# Designing a minibinder against thymidine kinase

The target is thymidine kinase from *Chloroflexus aurantiacus*.

Target sequence: MTRPSDGGRIEVICGCMYSGKTEELIRRMRQVRIARQSYRIFTPRMDTRYAEGQVASHSGSRLEAITVATMKDILAHAEDAQVVAIDELHLFDDDPAEMVRGCQWLANRGVRVIVAGLDLNYRAEPFPAMMHLLALAEQVDKLYAICVKCGAYATRSQRLIDGKPAPADAPTIVVGGLDMYEARCRTCYEPAV

Starting binder: DKEERMRELIEELAKIAGGKASEEIKRLVREFEKNPSNEAARAVFRAYARFFNRHGDLSPDDARRFKRLLIELARVIRQ

A model of the two together, with the target as the first chain:
């Protein structure tokens, strides 16, 4: 029997909004705590859903986290952690290539790296860092939500501005409008024009 | 038959959600109960789907059952 992995690994938890990615991340990190492994959890500075310094699911489950902006900061704070978790990786204000290289560097040093994030943006296009990590990971879990139109497995984040599908050229952040997201399946997803 | 099945599914969803459901959801359920229709059932479905997706403060067993009921309700509405 081999000991717990001598090499690191990358695990990716992906899916659309409301698919339960953060809850799954928290579930894994609770097991890490029970196993008494050293760990660090990182969240992007732009994540405003919850109190700074925490990772929280929509259901209110919470774990302590470090809020940073870049992979350089993640690496500086990872120290000798056996497990590094990164929530909302797609929201980090950093070069996607740097995010990927940092995850690889940690895994190559024997760290268990767990990444959660959106695989597709609201235009149903892959987030570059997540796309590469999906290919590189030893474990990928694609989660789904329930399509609010038909009840099928939802894999798209439908962006609505004032109740209507957002246009293709809509900015990532809309000031002054009612900017909302809901989960939809491929069939019910309405592409921007 | 279809209307009766929709009523059964909505009753089960309401039971599981209980007091966790917003007043808007409860209003939509009452509206369906008073005047059943595909449109009313669809409104209830969408409200419960958003509830499950956004707030689903349910036990693991309740969440699994709630999810199955939502999928079945959507299927029945489409019949």
């Amino acid at each position: 029997m081999t000991r717990p992995s001598d090499g690191g690994r990358i695990e990716v938890i992906c899916g659309c909004m409301y698919s339960g990615k953060t809850e799954e991340l928290i579930r894994r990190m609770r097991q890490v705590r029970i196993a008494r492994q050293s760990y660090r959890i990182f969240t992007p500075r732009m994540d405003t859903r919850y109190a700074e310094g925490q990772v929280a699911s929509h259901s209110g489950s919470r774990l302590e986290a470090i809020t940073v902006a870049t992979m350089k900061d993640i690496l500086a704070h990872a120290e000798d952690a056996q497990v590094v978790a990164i929530d909302e990786l797609h929201l980090f204000d950093d070069d996607p290539a740097e995010m990927v290289r940092g995850c690889q560097w940690l895994a190559n040093r024997g760290v268990r790296v767990i990444v959660a994030g959106l695989d597709l943006n609201y235009r149903a296009e892959p987030f570059p860092a997540m796309m590469h990590l999906l290919a590189l990971a030893e474990q990928v879990d694609k989660l789904y939500a329930i399509c609010v139109k038909c009840g099928a497995y939802a894999t798209r984040s439908q962006r609505l501005i004032d109740g209507k599908p957002a246009p293709a050229d809509a900015p990532t952040i809309v000031v002054g409008g009612l900017d909302m997201y809901e989960a939809r399946c491929r069939t019910c997803y309405e592409p921007a024009v | 038959d279809k209307e009766e099945r929709m009523r059964e599914l909505i009753e089960e969803l309401a039971k599981i959600a209980g007091g966790k459901a917003s007043e808007e959801i409860k209003r939509l359920v009452r509206e369906f109960e008073k005047n059943p229709s595909n449109e009313a059932a669809r409104a209830v479905f969408r409200a419960y789907a958003r509830f499950f997706n956004r707030h689903g403060d349910l036990s693991p067993d309740d969440a699994r059952r709630f999810k199955r009921l939502l999928i079945e309700l959507a299927r029945v509405i489409r019949q």

Every structure and binding outcome here is computed rather than measured.

## The binder's helices and target I146

Round 1. Is the K34→R variant predicted to bind more tightly than the starting design, our initial baseline?

Result: No, predicted binding is essentially unchanged. Neither lysine nor arginine makes a lasting target contact from this spot in helix 2, and the swap preserves the positive charge. The baseline keeps K34.

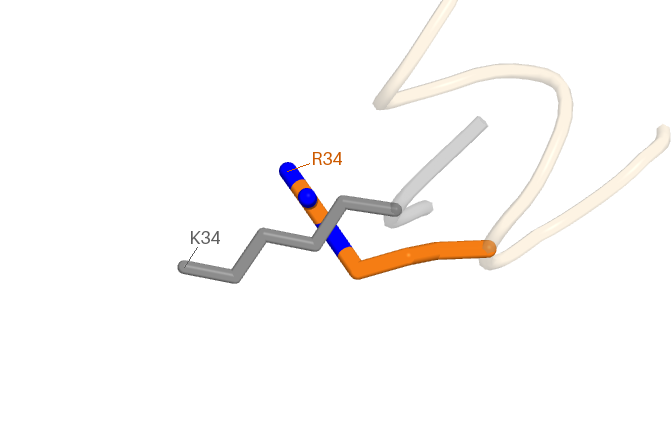
K34→R, with the old side chain gray and the new one orange; target residues, blue in close-ups, are too distant to appear here. In every panel, a dashed line is a polar contact in that particular model; some don't hold up in repeat predictions, and the text doesn't count them.

Round 2. Should we expect L70→V to boost binding?

Result: Yes, a boost is predicted. In helix 4, leucine has no stable contact with the target, whereas valine rests against target I146. Its shorter, branched side chain may fit this hydrophobic surface better. V70 joins the baseline.

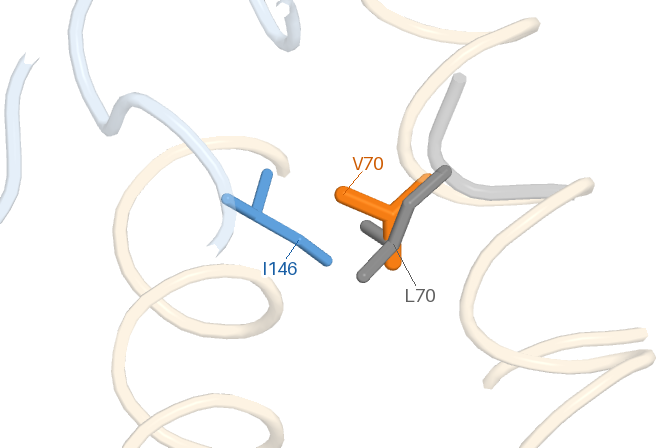
L70→V beside target I146.

Round 3. Does the E8→A variant outperform the baseline?

Result: No, its computed performance is on par. Position 8, in helix 1, does not engage the target with either side chain. Contacts shift elsewhere, with binder R50 gaining packing against target V148 as binder F45 loses it, but to no net benefit. E8 stays.

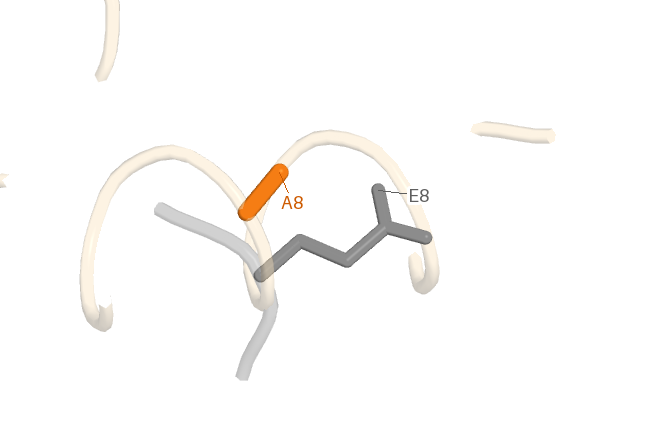
E8→A, with no target residue near enough to show.

Round 4. Is F52→Y better, worse or a tie?

Result: Worse, by prediction. Both rings lie against target I146 from helix 3, while binder R54 loses its hydrogen bond to the backbone of target Y181. The added hydroxyl may disturb nearby contacts in this particular baseline, which keeps F52.

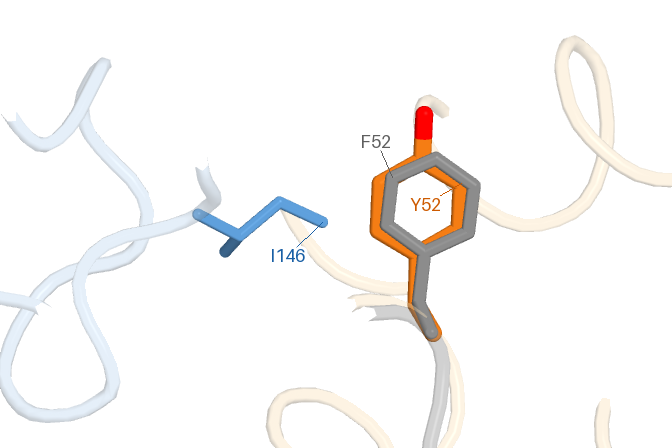
F52→Y beside target I146.

Round 5. Does I71→L tighten binding relative to the baseline?

Result: No, modelled binding is weaker. Isoleucine in helix 4 only grazes target G151 and Y153, while leucine settles against target I146 and G151. Further contacts appear elsewhere, but binder R54 again loses its bond to target Y181. The extra packing may come at the cost of a shifted fit. I71 stays.

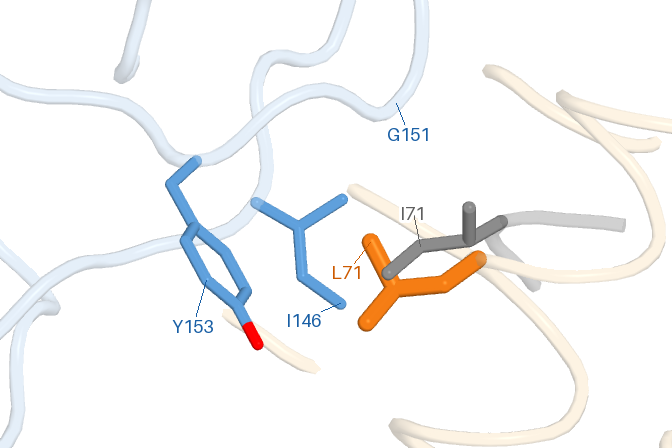
I71→L with target I146, G151 and Y153.

## Helix 3 and the adjoining loop

Round 6. Is R54→M likely to boost binding?

Result: No, expect a decline. At the end of helix 3, arginine leans on target Y18 and hydrogen-bonds to the backbone of target Y181. Methionine preserves the packing, but its side chain cannot donate that bond, a plausible reason for the decline. Binder R78 also trades its backbone hydrogen bond with target C150 for packing. R54 stays.

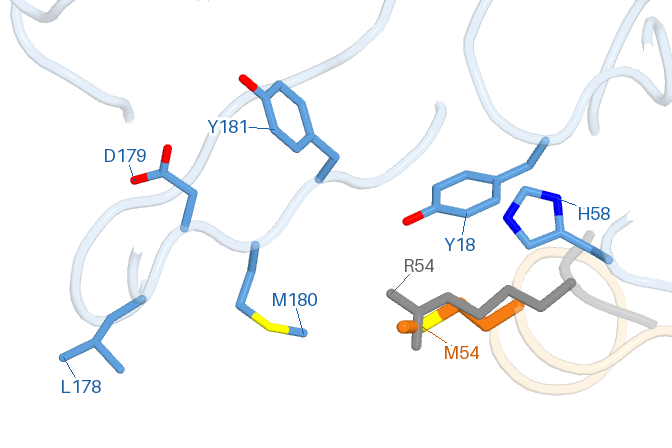
R54→M with target Y18, H58 and L178 through Y181.

Round 7. Do R42→H and R50→I together outperform the baseline?

Result: Yes, the pair is predicted to outperform it. Both positions lie in helix 3. R42 only brushes target K149, whereas histidine hydrogen-bonds to its backbone and, being mostly neutral, may suit a lysine neighbor better. At position 50, a salt bridge to target E182 gives way to hydrophobic packing against target V148. Either mutation or both could be responsible, and both enter the baseline.

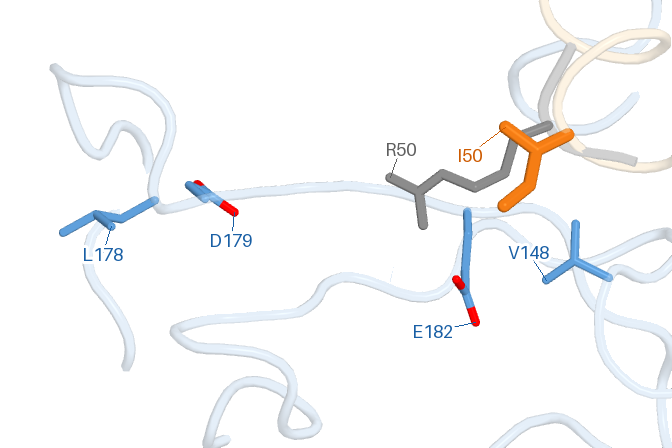
R50→I with target V148, L178, D179 and E182.

Round 8. How does H42→Y with G56→S rate: better, worse or a tie?

Result: Far worse in the prediction. Tyrosine keeps the bond to the backbone of target K149 and adds packing there. In the binder's loop, glycine scarcely reaches target S59, while serine hydrogen-bonds to that residue's backbone and to target E23. These added contacts do not explain the large decline. Neither mutation is kept.

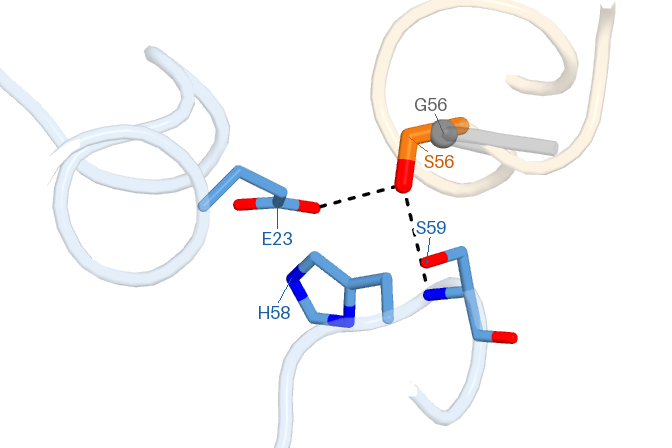
G56→S with target E23, H58 and S59.

Round 9. Does the N53→K variant bind more tightly than the baseline?

Result: No, predicted binding is far weaker. Asparagine in helix 3 nestles against target Y18 and I146 and hydrogen-bonds to the I146 backbone. With lysine, the binder cannot be placed reliably, so its new contacts are unknown. A long, charged side chain probably fits poorly where the compact amide sits. N53 stays.

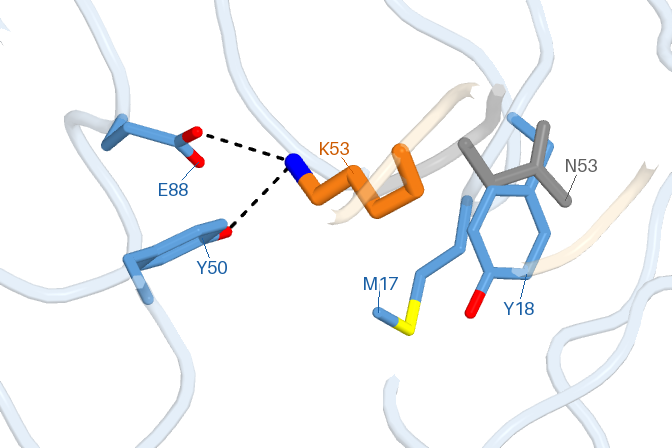
N53→K, with the old binder overlaid on the new pose, near target M17, Y18, Y50 and E88.

Round 10. Should we expect a boost from G56→S alone?

Result: No, expect no real change. Like glycine, serine only skims target S59, and its hydrogen bonds from round 8 are absent. Elsewhere, binder R46 gains packing against target V148. Serine alone thus does not reproduce the pair's large decline. The baseline keeps G56.

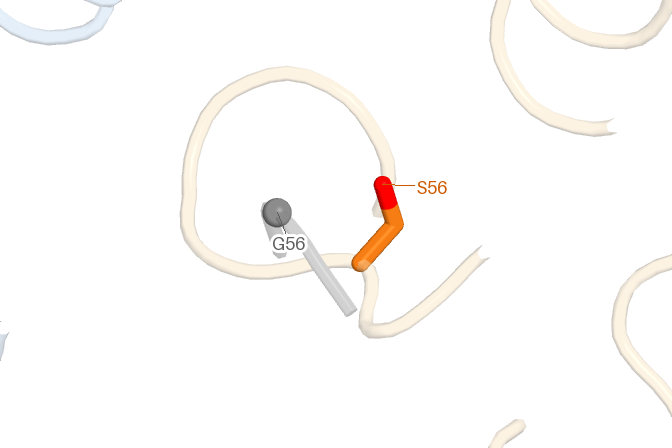
G56→S, with the old binder overlaid on the new pose and no target residue close enough to draw.

Round 11. Does R54→M outperform the baseline now that H42 and I50 are present?

Result: No, it is predicted to underperform slightly. Methionine again holds on to target Y18 but gives up the backbone bond to target Y181. New packing, of binder H55 against target E23 and binder K67 against target Y144, may soften the loss. R54 stays.

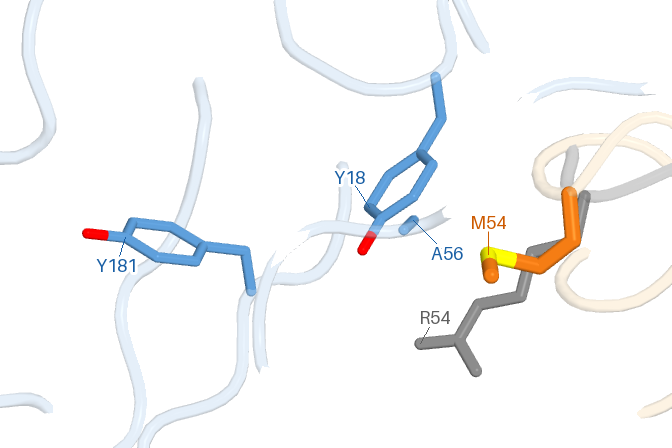
R54→M with target Y18, A56 and Y181.

Round 12. Better, worse or a tie: which describes F45→W with G56→R?

Result: Worse, by a large predicted margin. F45 in helix 3 covers target V148 through G151, while G56 lies at the fringe of target S59. The variant has no dependable pose from which to read contacts. Tryptophan may be too bulky, or arginine may disrupt the loop, but their effects cannot be separated. Both are dropped.

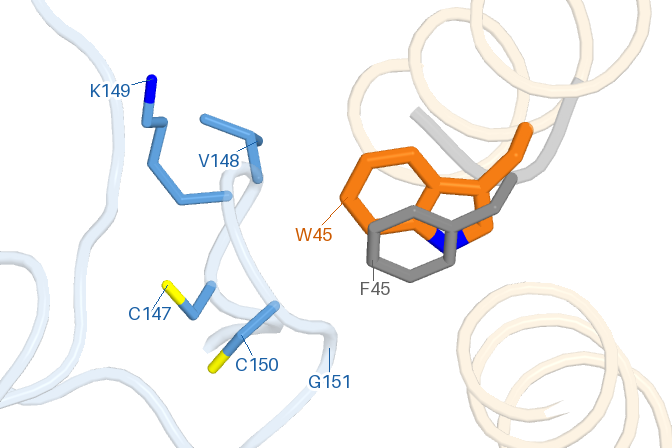
F45→W with target C147 through G151.

Round 13. Does H42→Y alone make binding tighter?

Result: No, computed binding is about the same. Tyrosine preserves histidine's hydrogen bond to the backbone of target K149, and its extra packing there brings no evident gain. Nor do new bonds from binder R46 and H55 to target V148 and E23, respectively. Since each mutation from round 8 is neutral alone, that decline appears to arise from combining them. H42 stays.

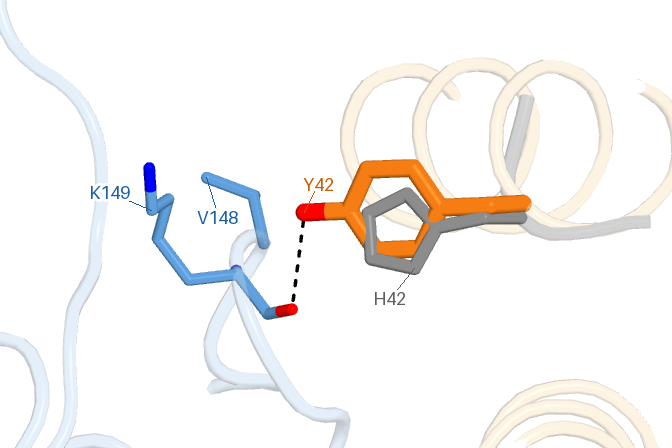
H42→Y with target V148 and K149.

Round 14. Should F52→Y be expected to boost binding on the current baseline?

Result: Yes, a slight boost is predicted. Either ring rests on target I146, so the contacts do not explain the gain. Unlike in round 4, the binder carries H42 and I50, and no bond from R54 is lost. The hydroxyl's effect seems to depend on the rest of helix 3. Y52 joins the baseline.

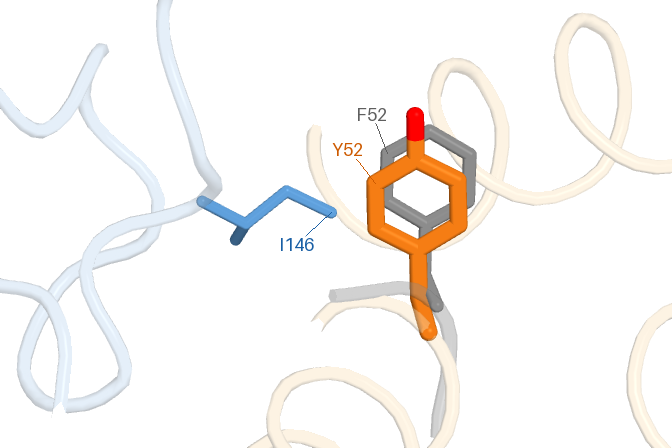
F52→Y next to target I146.

## Helix 4 and the loop before it

Round 15. Is it fair to say that R78→Y outperforms the baseline?

Result: No, it underperforms in the model. Arginine in helix 4 hydrogen-bonds to the backbone of target C150. Tyrosine instead lies against that residue and bonds to the backbone of target K149. Binder A49 loses its packing with target I146, although binder R54 and G56 gain polar contacts. The ring may nudge the binder into a less favorable position. R78 stays.

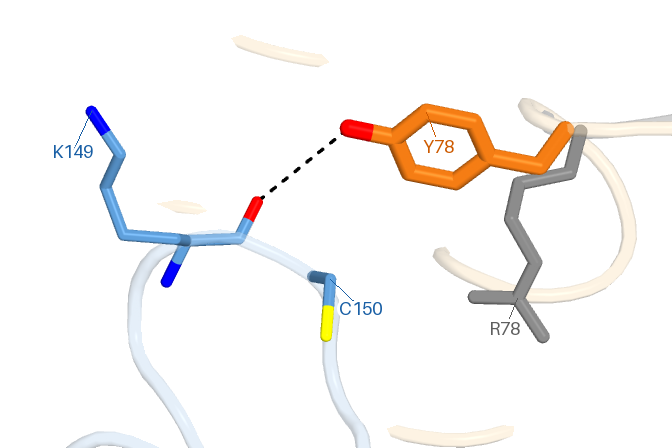
R78→Y with target K149 and C150.

Round 16. Does D57→G come out better, worse or tied?

Result: Better, by prediction. Neither residue at this loop position keeps a contact with the target, but nearby binder H55 now packs against target S59. Glycine's flexibility, or the removal of a negative charge, may let the loop settle more comfortably. G57 is carried forward.

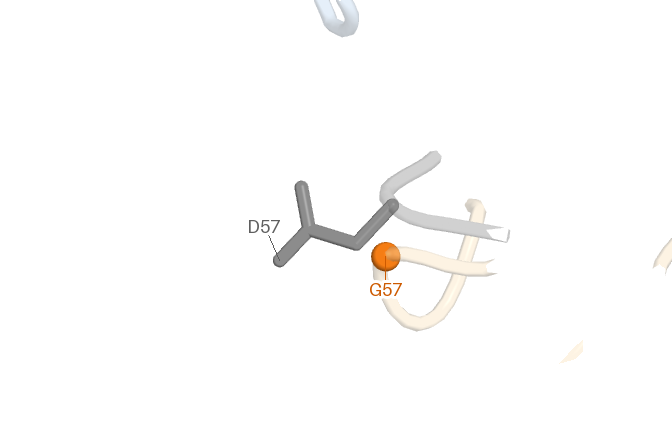
D57→G, with no target residue within drawing range.

## The whole interface

The best design overall carries R42→H, R50→I, F52→Y, D57→G and L70→V. It is predicted to bind far better than the starting design, and its interface is modelled with confidence.

Final binder: DKEERMRELIEELAKIAGGKASEEIKRLVREFEKNPSNEAAHAVFRAYAIFYNRHGGLSPDDARRFKRLVIELARVIRQ

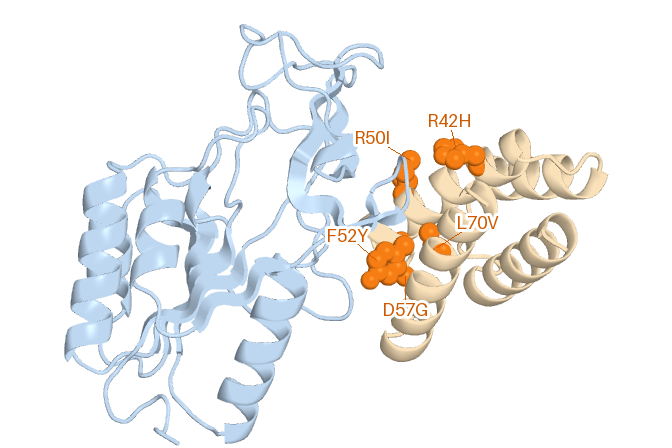
The final complex, with the target pale blue, the binder pale orange and side chains that differ from the start as orange spheres.

## What this target wants from a binder

The predictions favor hydrophobic coverage of the target stretch from I146 to G151. Binder Y52, V70, I71 and K67 gather around target I146, binder A49 and I50 meet target V148, and binder F45 spans target V148 through G151. Shape appears to matter: valine is preferred to leucine at position 70, and isoleucine to leucine at 71. Tyrosine has a slight edge at 52 only in the baseline containing H42 and I50, which themselves are favored as a pair.

The predictions also favor side chains that hydrogen-bond to the target's backbone: binder N53 to I146, H42 to K149 and R78 to C150. Arginine is preferred to methionine at binder position 54, beside target Y18, although its bond to target Y181 is absent from the final model. In the binder's loop, glycine is favored over aspartate at 57 despite making no steady contact.

The models argue most strongly against lysine at binder position 53, Y42 combined with S56, and W45 combined with R56. They also disfavor L71 and Y78, both of which add contacts yet weaken predicted binding.